# Mutating a nanobody against the KH-like domain of Der

The starting design is a 125-residue nanobody that rests two loops, CDR2 and CDR3, on the KH-like domain of the GTPase Der from Chloroherpeton thalassium.

Target sequence: MKIDTSRLNNLMLNDIKRTPPSSKSGKEIKIKYLTQLATEPPLFGLFAGNPQLIEEHYKRFLERKLREHFGFEGTPIELKFRRK

Starting nanobody: QVQLQESGGGLVQAGGSLRLSCAASGHTSSIKAVGWFRQAPGKEREFVGAIVFIGDITSYADSVKDRFTISRDNAKNTVYLEMNNLKPEDTAVYYCAALLNKELVINKLENYDYWGQGTQVTVSS

The two are predicted to dock like this:
């Protein structure tokens, strides 16, 4: 399933705004945008400053939100994090 | 329009490592992703992994995850498949393929536009 980039970002960045990531160091994690990189498998890139500081529980939160918004029930999704 | 040439295949003992190269030439600026596939005797060609050029983001088949790494050297128009902790079941002809399609179906061989000739990897016990 191909997701409109504007819809992807509008929904996901709103979730991030409501529940921002935190890091143990207190250093700011600035999530910039998401893009869908492949449809099979469903592969998403998240581009951020300091993406290495994003904790595992927050990655799980983002994966849950992707499934909630776009309905990937029973389908493996891949969300990868890159410095931007 | 795009030519691909694999290299680096050979014989290696189980537990060993090998790095394959996929050199691209021709109209390489149009490539969106490079995938690696393999075919063992008597089996269908299967997906190994791919690198999507936006962000150099990779995805792998479950059977090779954590053992294989795909990387890219854009200056050399070359994609690498680094294979570690090799097992006899990894024995196959390995192919690289280039995807130019906007939809980026990366784990299906029928979506790839250009193919290399293949390089043999043999893992002895």
């Amino acid at each position: 399933m191909k997701i409109d980039t504007s819809r992807l970002n509008n929904l996901m960045l709103n979730d991030i705004k409501r529940t921002p990531p935190s890091s143990k160091s207190g250093k700011e994690i600035k999530i910039k945008y998401l893009t869908q990189l492949a449809t099979e498998p469903p592969l998403f890139g998240l581009f951020a400053g300091n993406p290495q500081l994003i904790e595992e529980h927050y990655k799980r939160f983002l994966e849950r939100k992707l499934r909630e918004h776009f309905g990937f029930e029973g389908t493996p999704i891949e969300l990868k994090f890159r410095r931007k | 329009q795009v030519q691909l040439q694999e290299s680096g295949g050979g014989l290696v003992q189980a537990g060993g490592s090998l790095r394959l190269s996929c050199a691209a030439s021709g109209h390489t600026s149009s490539i969106k992703a490079v995938g690696w596939f393999r075919q063992a005797p008597g089996k269908e060609r299967e997906f190994v992994g791919a690198i999507v050029f936006i962000g150099d983001i990779t995805s792998y088949a479950d059977s090779v995850k954590d053992r294989f790494t795909i990387s890219r050297d854009n200056a050399k128009n070359t994609v690498y498949l680094e294979m570690n902790n090799l097992k006899p079941e990894d024995t196959a002809v390995y192919y690289c393929a280039a995807l130019l399609n906007k939809e980026l179906v990366i784990n299906k061989l029928e979506n790839y536009d250009y193919w290399g000739q293949g390089t043999q990897v043999t893992v002895s016990s």

Numbering is sequential along each chain, and mutations always belong to the binder. All structures and binding changes here are computed, and none is confirmed by measurement.

CDR2 lies against the target's strands. Binder V52, I54 and I57 cover target L37, the backbones of binder G55, D56 and T58 hydrogen-bond to target R82 and K80, and binder S59 bonds to target E78. CDR3 follows target residues 37 to 41, with backbone bonds to target T39 and E40 and a salt bridge from binder K108 to target E40. This design is the first baseline.

## D56S+N107H

Is this mutant an improvement over the baseline? No, it is predicted to be a large step backward, with no reliable pose. In the baseline, binder D56 and N107 bond through their backbones to target R82 and E40. Histidine may fit poorly where asparagine meets target P41, but either mutation could be responsible.

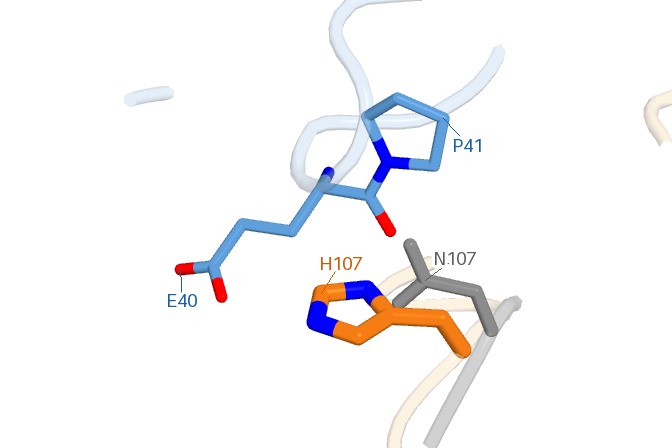
N107H beside target E40 and P41, with the old side chain gray, the new one orange and the target's residues blue. The close-ups each come from a single predicted structure, whose polar contacts are dashed; the text goes by what most predictions agree on, which may be fewer bonds.

## E103D+L104A

What does this pair do to binding? Nothing notable is predicted, so the baseline stays. The pose shifts, and the small alanine gives up leucine's packing on target L37 and A38 and its backbone bond to target T39. New contacts may compensate: binder D103 bonds to target K2, and binder I54 moves onto target F47.

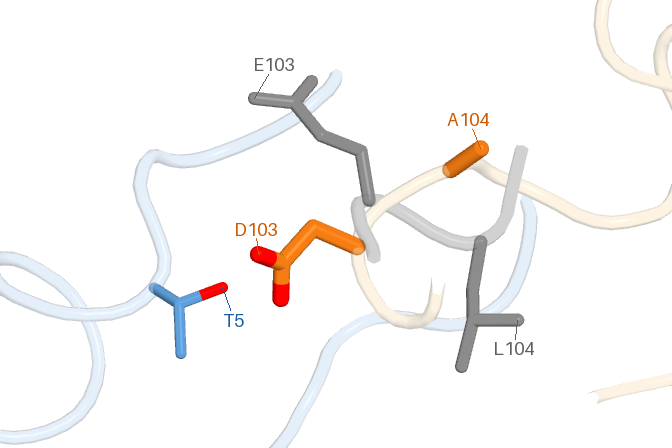
L104A and E103D with target T5, the old binder laid onto the new pose.

## G55E+V105T

Does this mutant compromise binding? Yes, severely in the prediction, which finds no convincing pose. Binder G55 bonds to target R82 through its backbone, perhaps in a shape that only glycine adopts easily. Binder V105, which lies against target E40, also turns polar, so the cause is unresolved.

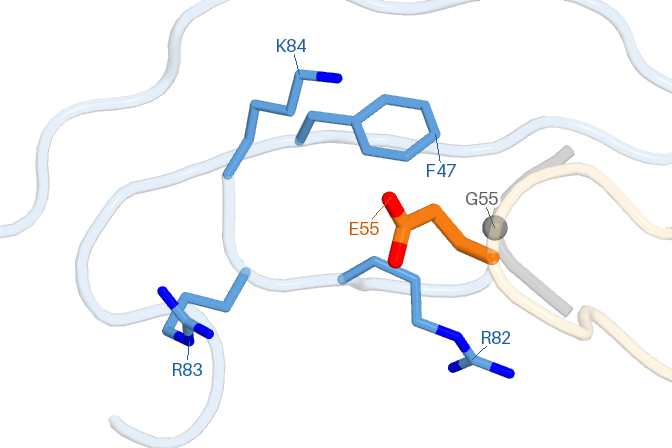
G55E near target F47, R82, R83 and K84.

## D56N+L104K+V105N+N107I

Do these mutations improve on the baseline? No, predicted binding is far worse, and the complex does not settle. Lysine and asparagine replace the binder's hydrophobic contacts with target L37, A38 and E40, plausibly a poor trade. The residues bonding to target R82 and E40 change too.

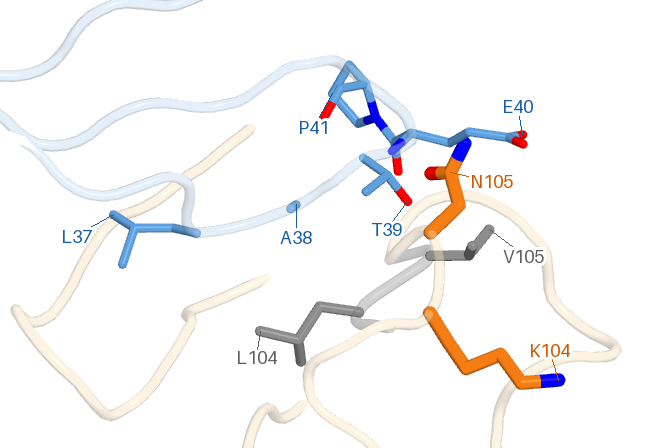
L104K and V105N near target L37 to P41, laid onto the earlier design's pose.

## L104Q+I106K

How does this pair affect binding? It is predicted to weaken it sharply, leaving no dependable pose. Binder L104 and I106 cover target L37, A38 and P41. These nonpolar side chains offer glutamine and lysine little in return for shedding water.

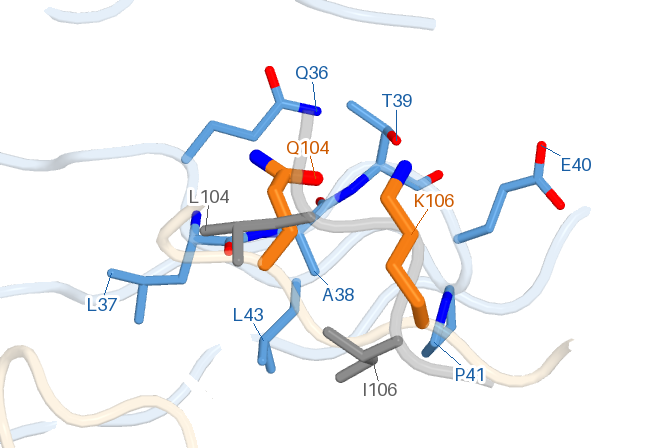
L104Q and I106K near target L37, A38 and P41, laid onto the earlier design's pose.

## D56W+T58S

Does this pair cost any binding? Yes, the prediction is plainly weaker. Both binder positions lose their backbone bonds, to target R82 and K80, and now only graze the target. Bulky tryptophan or more flexible serine may disturb the backbone's alignment.

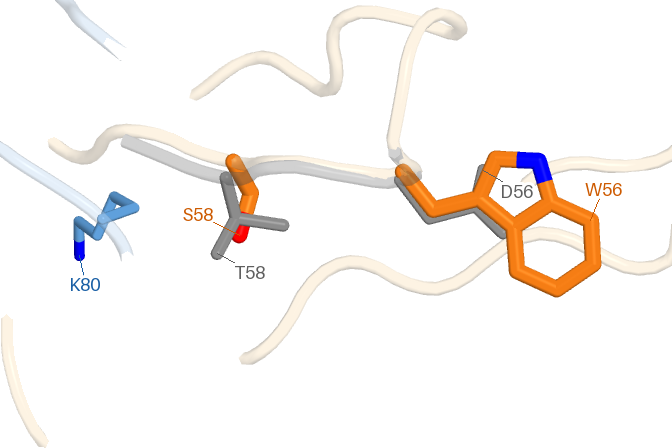
T58S and D56W with target K80.

## S59A+N107R

Is this mutant better than the baseline? No, it is predicted to be much worse, with no clear placement. Alanine lacks the hydroxyl that binder S59 offers target E78. Arginine might seem suited to target E40, but it replaces a compact residue whose bond there runs through the backbone.

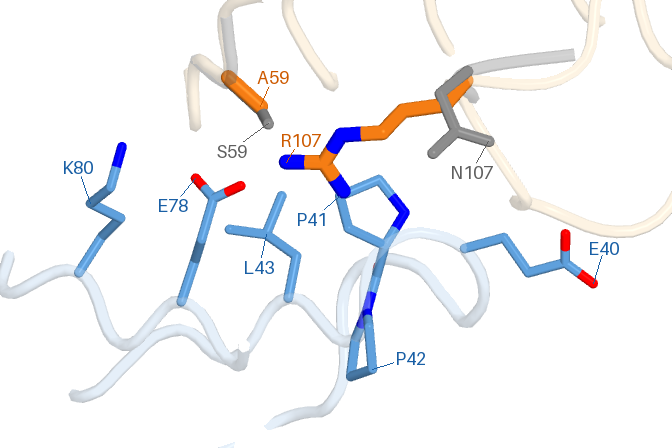
N107R and S59A near target E40, P41 and E78, laid onto the earlier design's pose.

## L104M+N107D

What do these mutations do to binding? They strengthen it in the prediction, and both are carried into the new baseline. The pose shifts. Binder D107 hydrogen-bonds to target T39 and to the backbone of target T39 and E40, a natural role for a short carboxylate, while binder M104 has no lasting contact.

Binder I54 moves from target L37 to F47, binder V105 settles against target K2 and L37, and binder D56 and T58 lose their backbone bonds. The aspartate's bonds may drive the gain, but it is not tested alone.

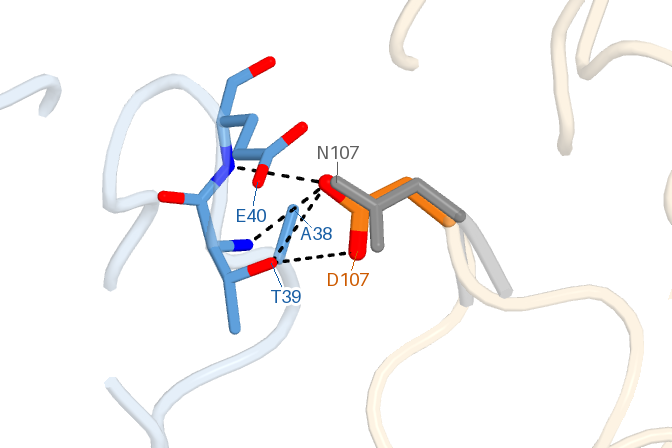
N107D with target A38, T39 and E40, the old binder laid onto the new pose.

## I54Y+V105T

Does this mutant compromise binding? Yes, it is predicted to bind less well. Binder Y54 keeps target F47 but loses target K84, while binder T58 regains its bond to target K80. Binder T105 keeps valine's neighbours, target K2 and L37 to T39, so its hydroxyl may be enclosed without a partner.

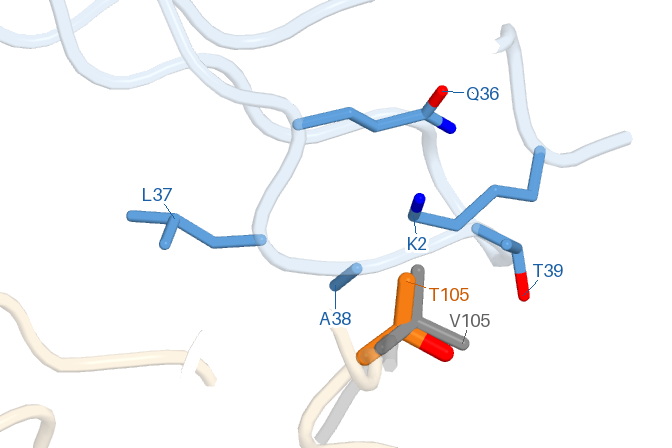
V105T among target K2 and Q36 to T39.

## K102I+E103D+D107N+K108Y

Is this combination an improvement? No, the prediction is far poorer and gives no trustworthy pose. Tyrosine cannot keep binder K108's salt bridge to target E40. The residues bonding to target K2, T5 and T39 also change, as does binder K102, which has no stable contact, so blame cannot be assigned.

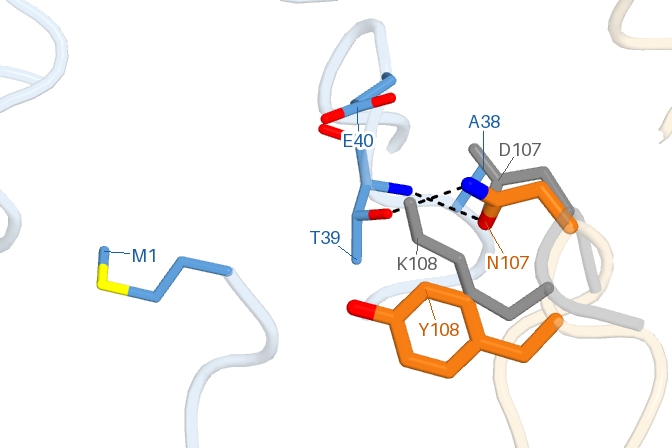
D107N and K108Y near target A38, T39 and E40.

## I54F+D56L

What happens to binding with this pair? It is predicted to hold steady, and the baseline is kept. Phenylalanine rests on target F47 and K84 as isoleucine does. Position 56 only brushes target R82 before and after, which may explain why leucine is tolerated in this pose.

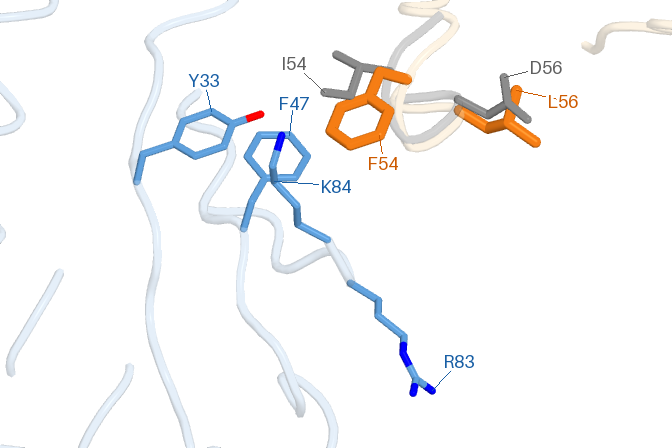
I54F and D56L near target Y33, F47, R83 and K84.

## I54F+V105Y

Does this pair hurt binding? Yes, the predicted loss is large, and no firm pose emerges. Since I54F is tolerated alongside D56L, suspicion falls on V105Y. Its ring may be too big for valine's place between target K2 and L37 to T39.

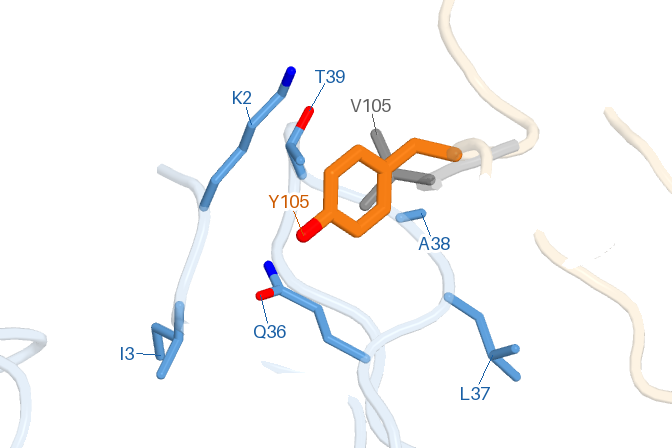
V105Y among target K2, I3 and Q36 to T39.

## E103K+V105T

Does this mutant improve on the baseline? No, it is a predicted step backward. Binder E103 bonds to target K2 and T5, whereas lysine loses both bonds and brings a like charge near target K2. Threonine again keeps valine's contacts without adding a hydrogen bond.

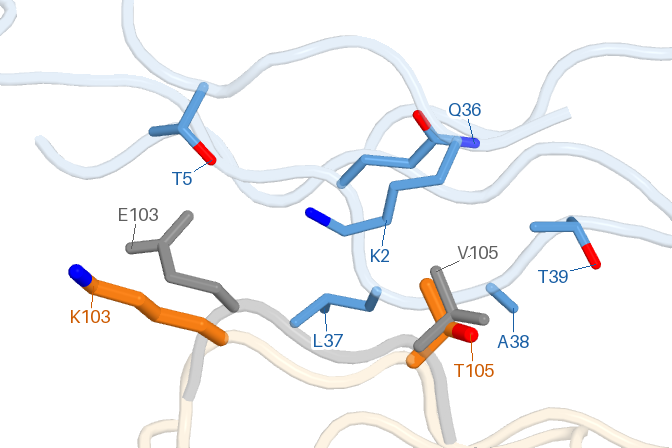
V105T and E103K near target K2, T5 and L37 to T39.

## L100R+V105L+D107N+K108N

What does this combination do to binding? It greatly weakens it in the prediction. Binder L105 loses target K2 and L37, binder N107 keeps none of aspartate's hydrogen bonds, and binder N108 drops the salt bridge to target E40. Position 100 has no steady contact either way. CDR3 appears to loosen at several points together.

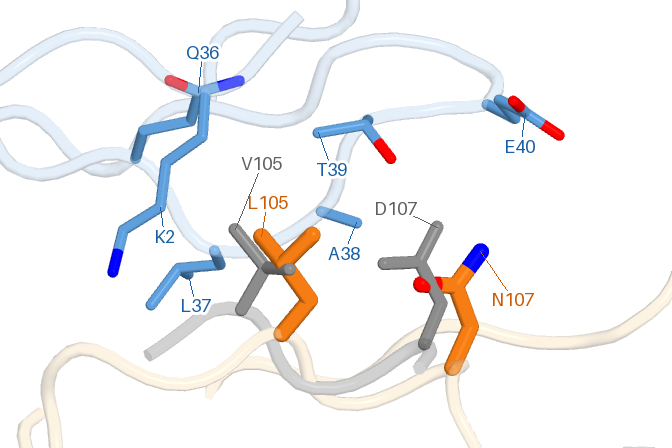
V105L and D107N near target K2 and L37 to E40.

## I54Y+E103K+V105T+D107N

Does this combination compromise binding? No, it is a predicted improvement and becomes the baseline, with all four mutations kept. The pose shifts again. Binder Y54 lays its ring against target Y33, T35, L37 and F47 and hydrogen-bonds to target Y33. Binder T105 now finds a hydrogen-bond partner in target E40, and binder N107 restores the backbone pairing there.

Binder D56 and T58 recover their bonds to target R82 and K80, and binder K32 reaches the backbone of target L37. In exchange, binder I106 loses a backbone bond to target L37, and position 103 loses its contacts. Each of these mutations appears earlier in a weaker mutant, so the benefit seems to depend on the combination and its pose.

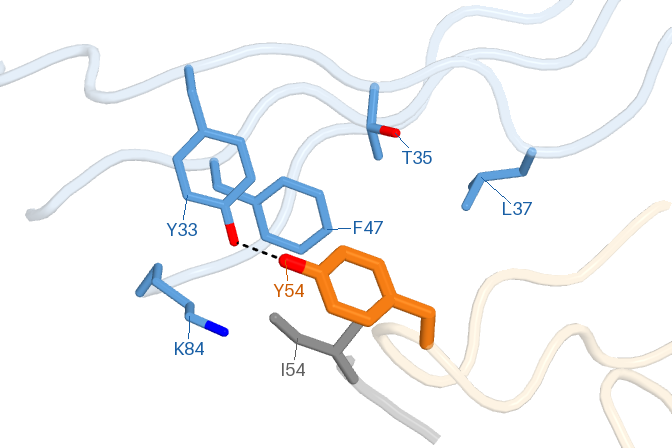
I54Y with target Y33, T35, L37, F47 and K84.

## D56W+M104T+T105Y+N107R

Is this mutant an advance on the baseline? No, it is predicted to be far worse, without a credible pose. Binder M104 now spans target K2, Q36, A38 and T39, a reach threonine probably lacks. The other mutations put large side chains at positions bonded to target R82 and E40, where they may disrupt the fit.

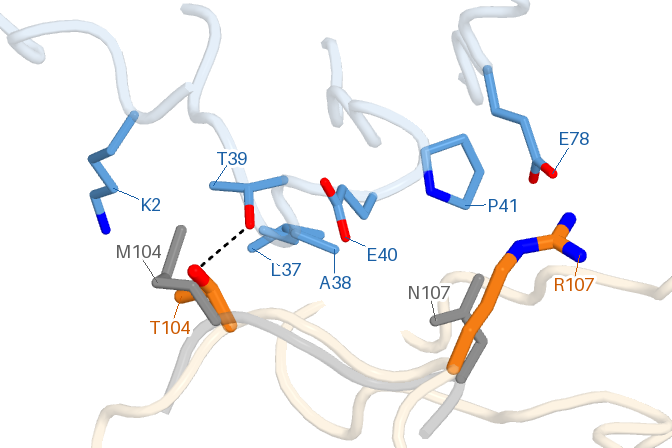
M104T and N107R near target K2 and L37 to P41.

## Y54W+L100S+M104A+I106V

How do these mutations change binding? They are predicted to weaken it greatly, and the pose becomes uncertain. Tryptophan lacks the hydroxyl that binder Y54 can offer target Y33. Alanine and valine leave less side chain to cover target A38, T39 and P41. Binder L100 has no regular contact, so the contacts say nothing about its role.

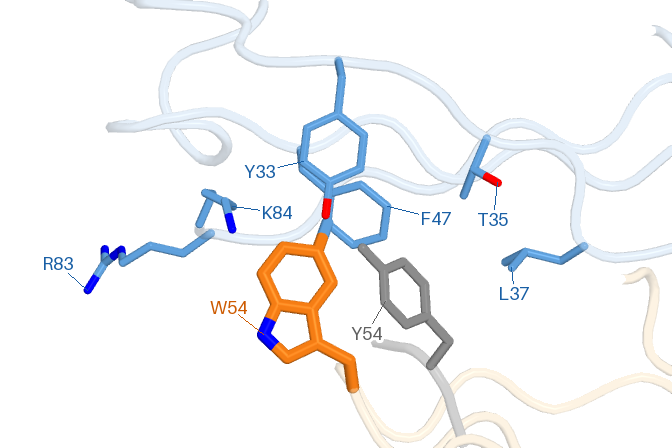
Y54W near target Y33, T35, L37 and F47.

## V52T+I106L

Does this pair compromise binding? Yes, heavily in the prediction, with no well-defined pose. Threonine brings a hydroxyl to binder V52's contact with target L37, and leucine moves the branch point that binder I106 presents to target A38 and P41. Both changes look mild, so at least one site seems to need a close match.

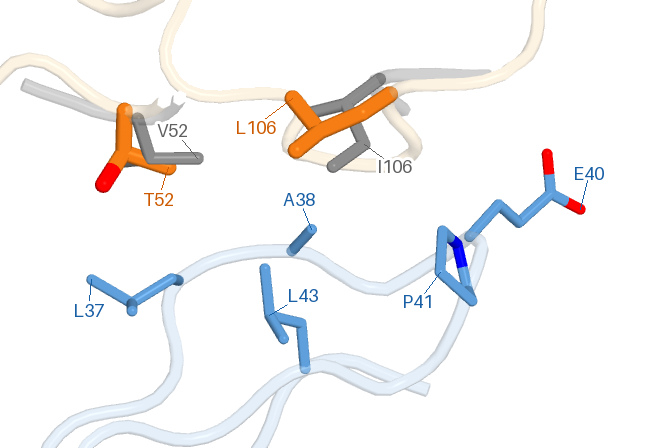
I106L and V52T near target L37, A38 and P41, laid onto the earlier design's pose.

## What this target wants

The best design overall differs from the start by I54Y+E103K+L104M+V105T, with position 107 back at asparagine. It is predicted to bind far better than the start, though its modelled interface is only moderately certain.

Final nanobody: QVQLQESGGGLVQAGGSLRLSCAASGHTSSIKAVGWFRQAPGKEREFVGAIVFYGDITSYADSVKDRFTISRDNAKNTVYLEMNNLKPEDTAVYYCAALLNKKMTINKLENYDYWGQGTQVTVSS

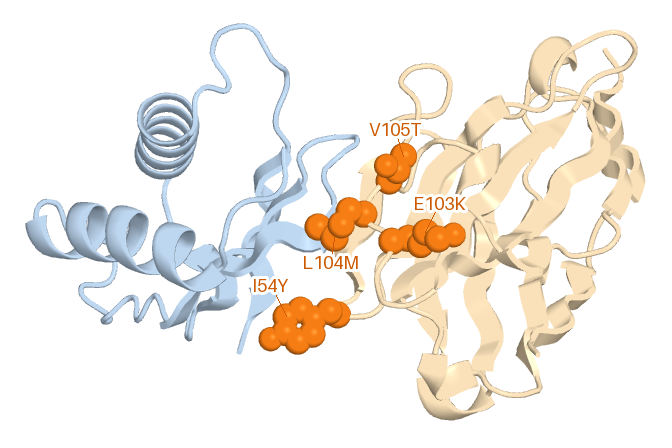
The whole final complex, with the target pale blue, the binder pale orange and the side chains that differ from the start as orange spheres.

In CDR2, the predictions favor hydrophobic V52 and I57 over target L37 and, in the final pose, a tyrosine at 54 that both packs and bonds to target Y33. They favor keeping binder G55, D56 and T58 for backbone bonds to target R82 and K80, and binder S59 for target E78.

In CDR3, they favor backbone pairing with target T39 and E40. The supporting binder side chains are a long, nonpolar methionine at 104, a small threonine at 105 whose hydroxyl has a partner, isoleucine at 106, and a compact asparagine or aspartate at 107, depending on the pose.

They disfavor mutants with bulk at binder positions 105 or 107, polar replacements at 52, 104 or 106, or tryptophan at 54 or 56. Every mutant changes several residues, so these preferences are inferences, and each is best judged in the pose it would occupy.